Interviewer: The target is a TetR family transcriptional regulator from Alphaproteobacteria, with this sequence: MDARLLTPEDWLDLALQELKAHGYNALRAQPLANKLSVTRGSFYHHFESLEVFHAAVIAHWAKMTSGQIALAAQDIDDATEALDDLLQKTLCSGEALERAIRSWSTVKPMVAEAVERIDQERIDIAETLLCRTGLPKSVSLARAKLLYWAAIGRLMLPFPQNNVLSRVEISDLAALMSTKSYT

The starting minibinder is: METREERRARYRKQLSELLKELAELKTSLEKAVKKVRAKGSITKKERNYLVDIIEEMISVVPMIVVVIRKLLR

In silico complex, binder last:
């Protein structure tokens, strides 16, 4: 194996795969080097330390995730339909990578900081969609937070596969959450 | 569908790999410490490397415990 052909991205992409499959304890230099058919010494050609590597992994995840969030926002022509689509994507998945990242955030402050920024991006999109359905800004923000906290809460349950909502149930929730308040 | 024997074989393989990794980390730590003691000084690169080895050992040990518990069930 020719270690000179590896890029930092090769290590970071593998790291996300391993994080998804095995959690943050898998992010160790030797087993990652073994999977790339190189030595631990090759790891140190790209990363000064494990701490620097972990910071790069989280930055890589955050950049990828922000890009996905931005693309989802661009597909929004009908606000009610866009809200339904967003909820289908976030409430139906048993997102192993997201679970692993959030688990890691409980023990690593720099991970928690990156997750907080992504949380805000996701809440902002949900708020925007709710505002576009005709809701006042304060109501839209409150409902966006509630939806997001519920999505994360479901994801972080011990057995999220036992707590899946059907497509119809999610559509009903989207309709409920866009319902105007009357007094 | 994975049988009970297939599951246990998988866990035994995982345990063997983790124990091999822990042994290699121990060897790397001993070699690095010996080099630093012989020099009488430590560089930033050497300090980072020693910390990294120790942190990897900390990550491996709970994984070993989990696999052993799975084999006992």
């Amino acid at each position: 194996m020719d270690a000179r052909l590896l890029t930092p991205e090769d290590w970071l992409d593998l790291a996300l795969q391993e994080l998804k499959a095995h959690g943050y304890n898998a992010l160790r230099a030797q087993p990652l080097a073994n999977k790339l058919s190189v030595t631990r010494g090759s790891f140190y050609h790209h990363f000064e330390s494990l701490e620097v590597f972990h910071a790069a992994v989280i930055a890589h995840w955050a950049k990828m995730t922000s890009g996905q969030i931005a693309l989802a926002a661009q597909d929004i022509d009908d606000a009610t339909e866009a809200l339904d689509d967003l909820l289908q994507k976030t409430l139906c998945s048993g997102e192993a990578l997201e679970r692993a990242i959030r688990s890691w955030s409980t023990v690593k402050p720099m991970v928690a900081e990156a997750v907080e920024r992504i949380d805000q991006e996701r809440i902002d999109i949900a708020e925007t969609l709710l505002c576009r359905t005709g809701l006042p800004k304060s109501v839209s923000l409150a409902r966006a937070k509630l939806l997001y906290w519920a999505a994360i809460g479901r994801l972080m349950l011990p057995f999220p596969q036992n707590n899946v909502l059907s497509r119809v149930e999610i559509s009903d929730l989207a309709a409920l959450m866009s319902t105007k308040s009357y007094t | 569908m994975e049988t009970r024997e297939e599951r246990r074989a998988r866990y035994r393989k995982q345990l063997s790999e983790l124990l091999k990794e822990l042994a290699e980390l121990k060897t790397s730590l001993e070699k690095a410490v010996k080099k630093v003691r012989a020099k009488g000084s430590i560089t930033k690169k050497e300090r980072n490397y020693l910390v990294d080895i120790i942190e990897e050992m900390i990550s491996v040990v709970p994984m070993i415990v989990v696999v052993i518990r799975k084999l006992l069930r």

Designer: Every structure and outcome here is a computer prediction, with nothing measured in a lab.

Interviewer: After changing the binder's Glu56 to Leu, does it bind the target more or less avidly?

Designer: Less avidly, the prediction suggests. Glu56, on the second helix, forms a salt bridge with target Arg40, hydrogen-bonds to the backbone of Ala29, and lies against Arg28, Ala29 and Leu50. Leucine can make neither polar bond, which probably explains the loss, though this candidate cannot be placed reliably on the target.

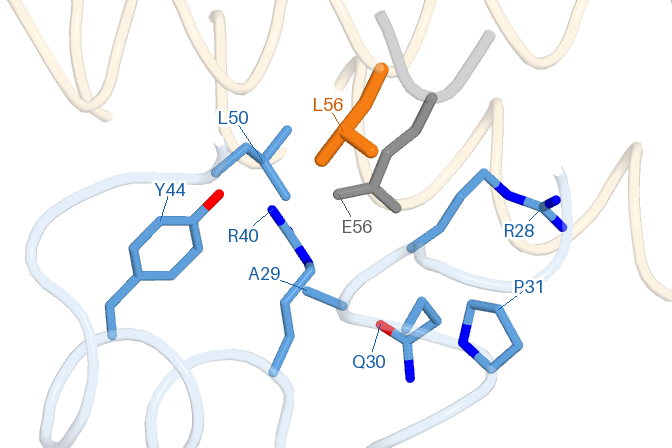
Binder Glu56 to Leu, with the old side chain gray, the new one orange, and target residues including Arg28, Ala29 and Arg40 blue. Each close-up shows one of several predicted models, with close polar atoms joined by dashes; a bond that most other predictions lack is treated as absent in the text.

Interviewer: How does predicted affinity change with Glu21 to Ala, on the binder's first helix?

Designer: It falls. Glu21 pairs its charge with target Arg28 and rests against Pro31, while the short, neutral alanine makes no lasting contact. A hydrogen bond appears elsewhere, but evidently cannot offset the missing salt bridge and some lost packing along the second helix.

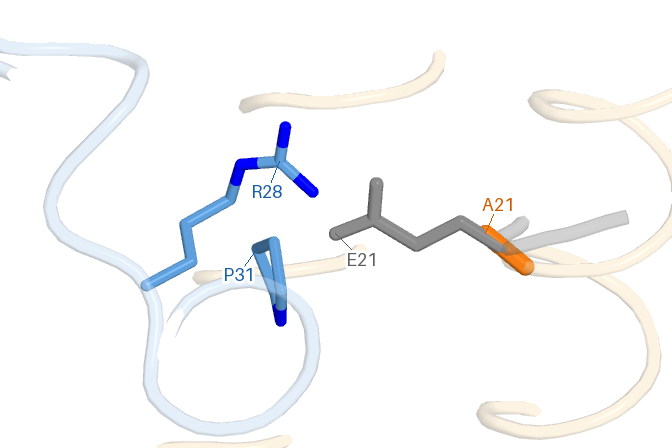
Binder Glu21 to Ala, beside target Arg28 and Pro31.

Interviewer: Would you expect binder Tyr49 to Asp to improve, impair or maintain binding?

Designer: It likely impairs it, going by the prediction. This second-helix tyrosine sits against target Arg40 and Tyr44. Aspartate gains a salt bridge to Arg40 but gives up Tyr44, and binder Ser59 loses touch with target Arg28. Packing may be worth more here than an added charge pair.

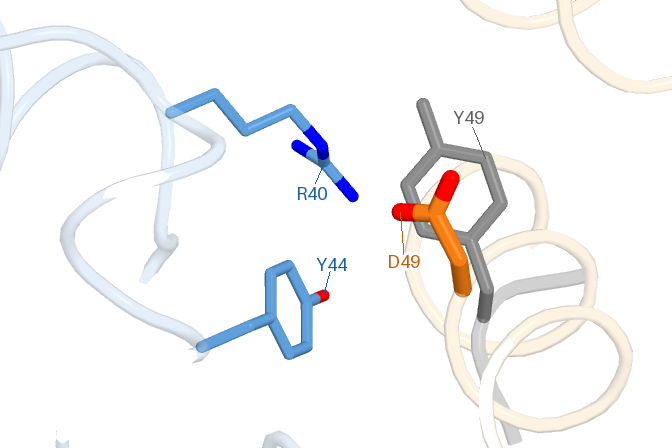
Binder Tyr49 to Asp, with target Arg40 and Tyr44.

Interviewer: Does Glu24 to Gln strengthen the binder's hold on the target?

Designer: Yes, predicted binding strengthens, and this candidate becomes the current lead. Glu24, on the first helix, has no consistent partner, and glutamine only grazes target Gln30. Elsewhere, binder Asn48 gains a hydrogen bond to target Glu48, and binder Met63 meets target Arg28. With so little direct contact, removing the negative charge may be what helps.

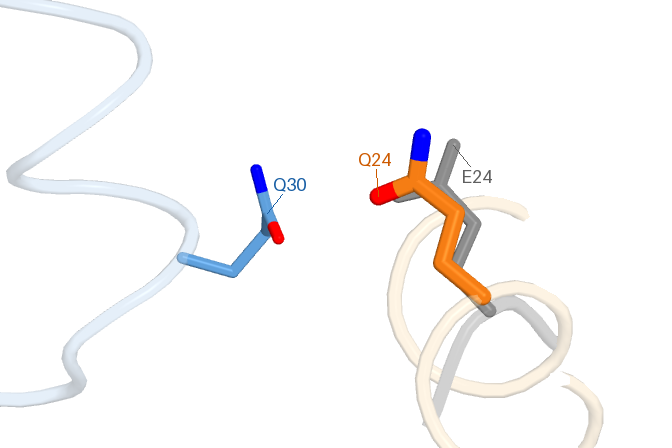
Binder Glu24 to Gln, near target Gln30.

Interviewer: Does a candidate with Gln24 to Thr bind less or more avidly than the current lead?

Designer: About equally avidly, as modelled, so glutamine stays. Threonine loses the faint touch on target Gln30, while packing elsewhere shifts toward target Asn25 and away from Arg28 and Leu50. That two neutral residues do about equally well fits the idea that shedding the charge matters.

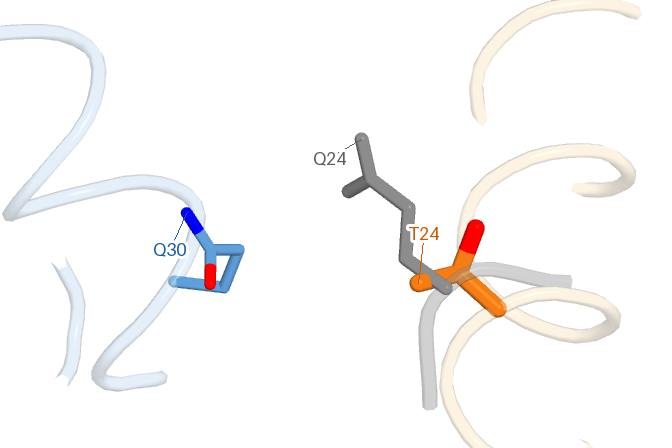
Binder Gln24 to Thr, near target Gln30.

Interviewer: Does binder Ser59 to Ile make the association less stable?

Designer: No, it is predicted to become more stable, and Ile59 joins Gln24 in the current lead. Serine at this second-helix position contacts only target Arg28, whereas isoleucine covers both Arg28 and Asn25. A larger nonpolar side chain plausibly fits better against their carbon portions. The gain comes even though binder Asn48 loses its hydrogen bond to target Glu48.

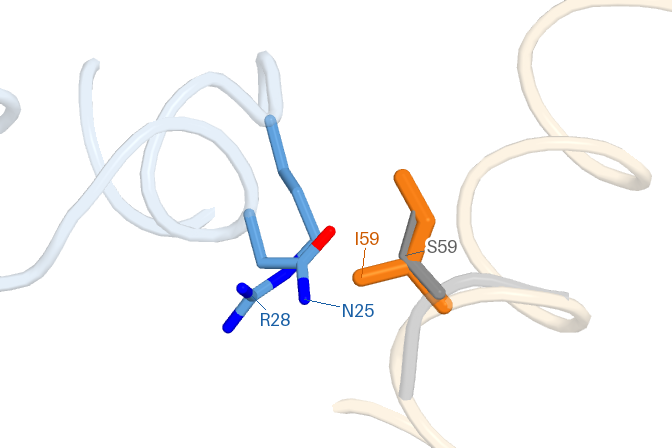
Binder Ser59 to Ile, with target Asn25 and Arg28.

Interviewer: After Leu25 to Trp together with Asp52 to Tyr, does the binder bind more or less avidly?

Designer: Far less avidly, by prediction. Binder Leu25, on the first helix, only brushes target Arg40. Asp52, on the second, hydrogen-bonds to target Tyr44 and the backbone of Leu50, nestling against both and Ser49. A bulky tyrosine could well disrupt that arrangement, but no dependable bound structure emerges, and neither substitution can be blamed alone.

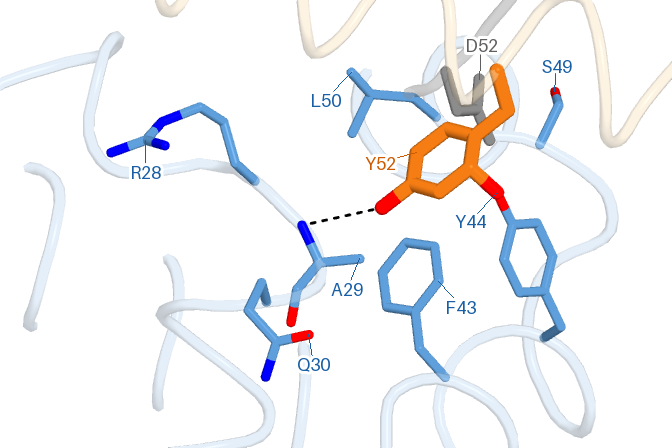
Binder Asp52 to Tyr, among target residues including Tyr44, Ser49 and Leu50.

Interviewer: What happens to predicted affinity with binder Ile59 to Asn?

Designer: It drops. Asparagine is close to isoleucine in size but polar, and it merely skims target Arg28 while leaving Asn25 uncovered. The hydrogen bond from binder Asn48 to target Glu48 returns without making up the difference, which suggests that the nonpolar packing counts for more.

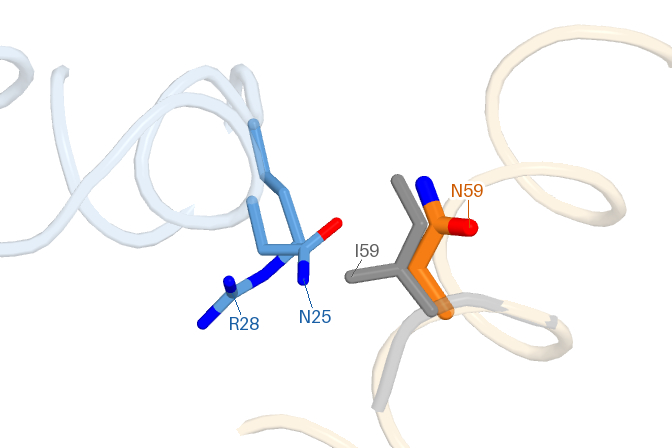
Binder Ile59 to Asn, with target Asn25 and Arg28.

Interviewer: Do binder Gln24 to Ser and Val60 to Gln together improve, impair or maintain binding?

Designer: They are expected to impair it severely. Serine trades glutamine's packing against target Gln30 for a hydrogen bond to it. On the second helix, Val60 leans on target Arg28, and its polar replacement finds no stable partner. I suspect that lost packing, although the two effects cannot be separated.

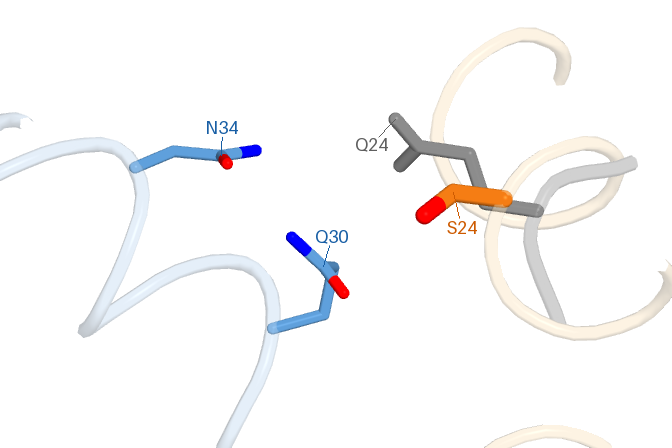
Binder Gln24 to Ser, with target Gln30 and Asn34.

Interviewer: Does Ile59 to Glu strengthen the binder's grip?

Designer: No, computed binding gets weaker. A glutamate near target Arg28 might look attractive, but no salt bridge forms, and isoleucine's packing against target Asn25 and Arg28 dwindles to glancing contact. This position again seems to prefer a hydrophobic side chain.

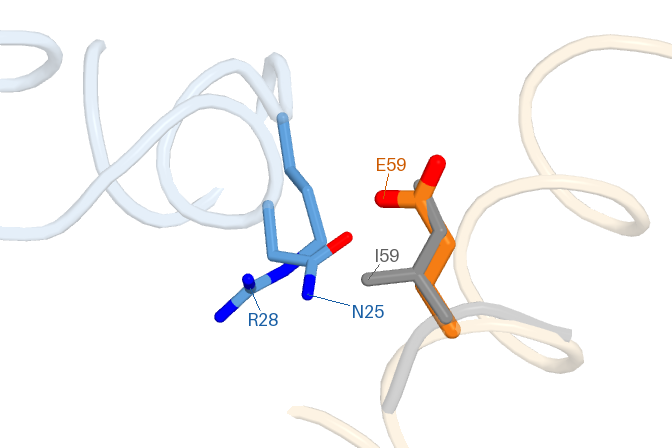
Binder Ile59 to Glu, with target Asn25 and Arg28.

Interviewer: With Ala23 to Gly, is the binder less or more avid than the current lead?

Designer: About equally avid in the prediction, and alanine is kept. Neither residue at this first-helix position engages the target. Glycine tends to loosen helices, but no such cost shows here.

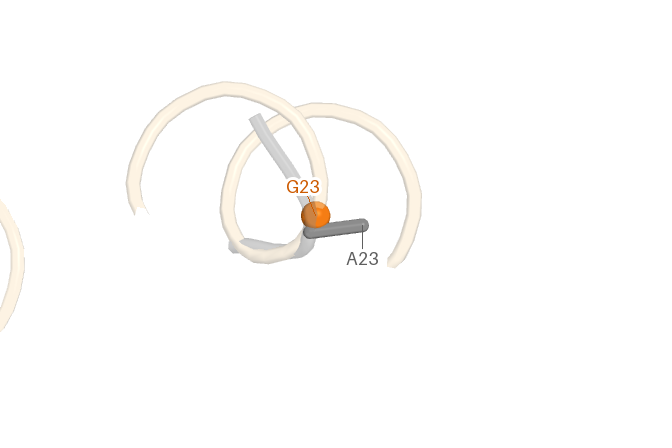
Binder Ala23 to Gly, with no target residue close enough to be drawn.

Interviewer: Does binder Glu21 to Tyr make the association less stable?

Designer: Yes, the modelled association becomes much less stable. Tyrosine cannot reproduce the salt bridge to target Arg28, and its ring may be hard to fit beside Pro31, though the placement is too uncertain to tell. Since both a small and a large neutral replacement lose ground, the charge is probably important.

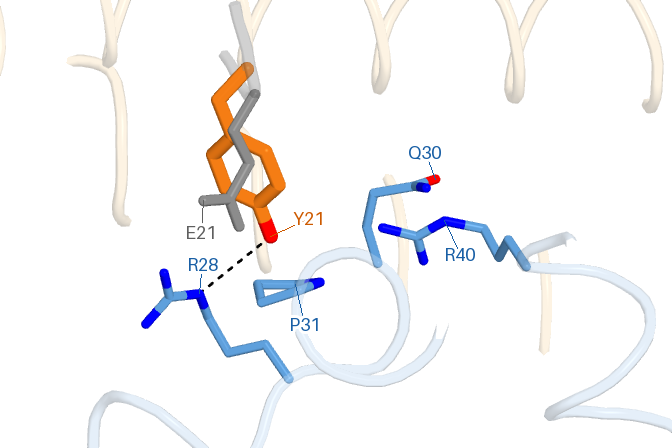
Binder Glu21 to Tyr, with target Arg28, Gln30, Pro31 and Arg40.

Interviewer: After Glu56 to Trp, does the binder bind more or less avidly?

Designer: Far less avidly, it appears from the prediction. The substitution removes the carboxylate that links target Arg40 and the backbone of Ala29, and no trustworthy arrangement remains to inspect. As with leucine, hydrophobic bulk seems a poor exchange for those bonds.

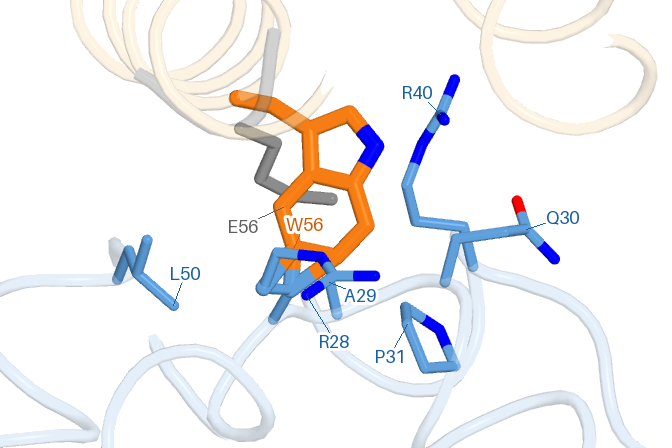
Binder Glu56 to Trp, among target residues including Arg28, Ala29 and Arg40.

Interviewer: How does predicted affinity respond to changing the binder's own Leu50 to Ile?

Designer: It holds steady, and the current lead keeps leucine. Although this position is on the second helix, neither side chain makes sustained contact with the target, so a swap between similar hydrophobic residues presumably disturbs little.

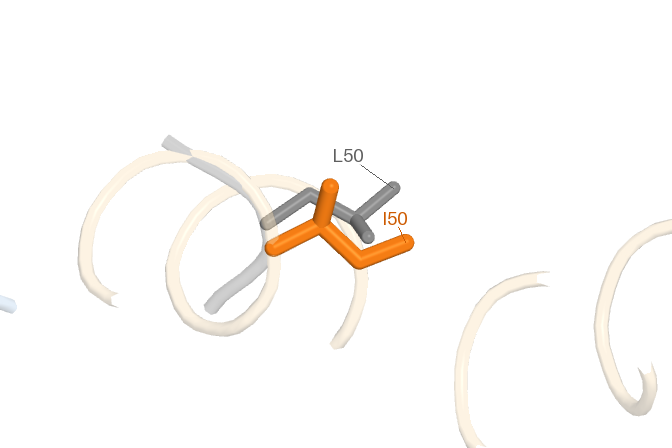
Binder Leu50 to Ile, with no target residue near enough to show.

Interviewer: Would binder Leu25 to Asn with Tyr49 to Lys improve, impair or maintain binding?

Designer: The pair is predicted to improve it, and both are carried forward. Binder Asn25 hydrogen-bonds to target Arg40, which leucine hardly reaches. Lys49 gives up tyrosine's contact with Arg40 but, unlike the earlier aspartate, still lies against target Tyr44, perhaps thanks to its long carbon chain. Binder Gln24 also gains a hydrogen bond to target Gln30. Neither substitution appears alone, so the credit belongs to the pair.

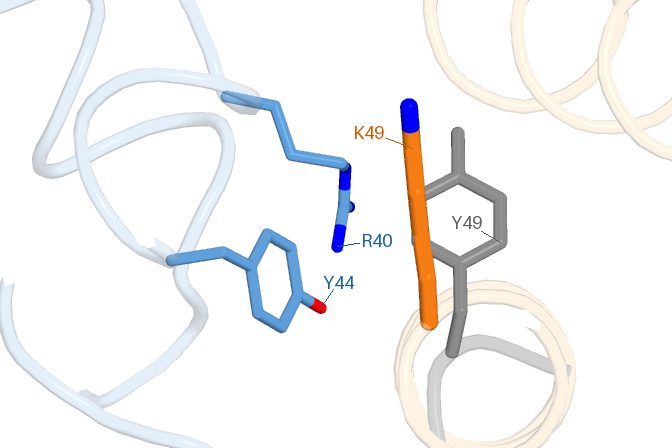
Binder Tyr49 to Lys, with target Arg40 and Tyr44.

Interviewer: Which design comes out best overall?

Designer: The one combining Glu24 to Gln, Leu25 to Asn, Tyr49 to Lys and Ser59 to Ile. Its predicted binding is far better than the starting design's, and its interface is modelled with confidence. Its sequence is: METREERRARYRKQLSELLKELAQNKTSLEKAVKKVRAKGSITKKERNKLVDIIEEMIIVVPMIVVVIRKLLR

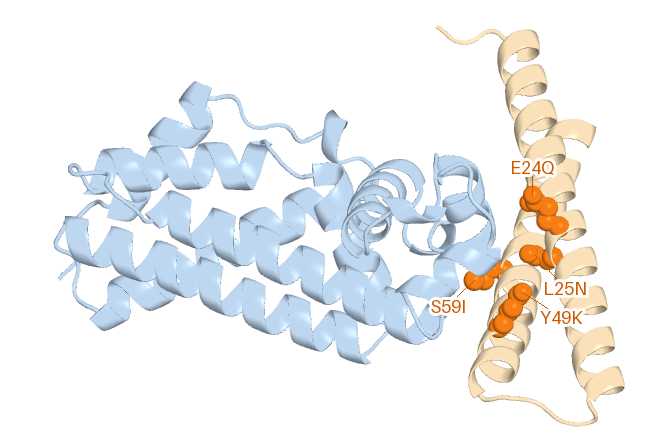
The whole final complex, with the target pale blue, the binder pale orange, and side chains that differ from the start as orange spheres.

Interviewer: So what does this target want from a binder?

Designer: The predictions favor acidic anchors in particular places. Binder Glu21 pairs with target Arg28, and binder Glu56 reaches target Arg40 and the backbone of Ala29 and Gln30. Binder Asp52, bonded to target Tyr44 and the Leu50 backbone, also looks worth keeping, though its only replacement comes in a pair.

Beside those anchors, they favor nonpolar packing on target Asn25 and Arg28, most clearly from binder Ile59, with Val60 and Met63 also covering that arginine. Binder position 24 does better with neutral glutamine or threonine than with glutamate. A hydrogen-bonding side chain at binder position 25, facing target Arg40, is favored in combination with a long one at 49 that reaches target Tyr44.

They argue against hydrophobic or aromatic replacements for the anchors, polar residues at binder position 59 and possibly 60, and aspartate at 49. A nearby target arginine is not reason enough to add an acid, especially where it would cost packing.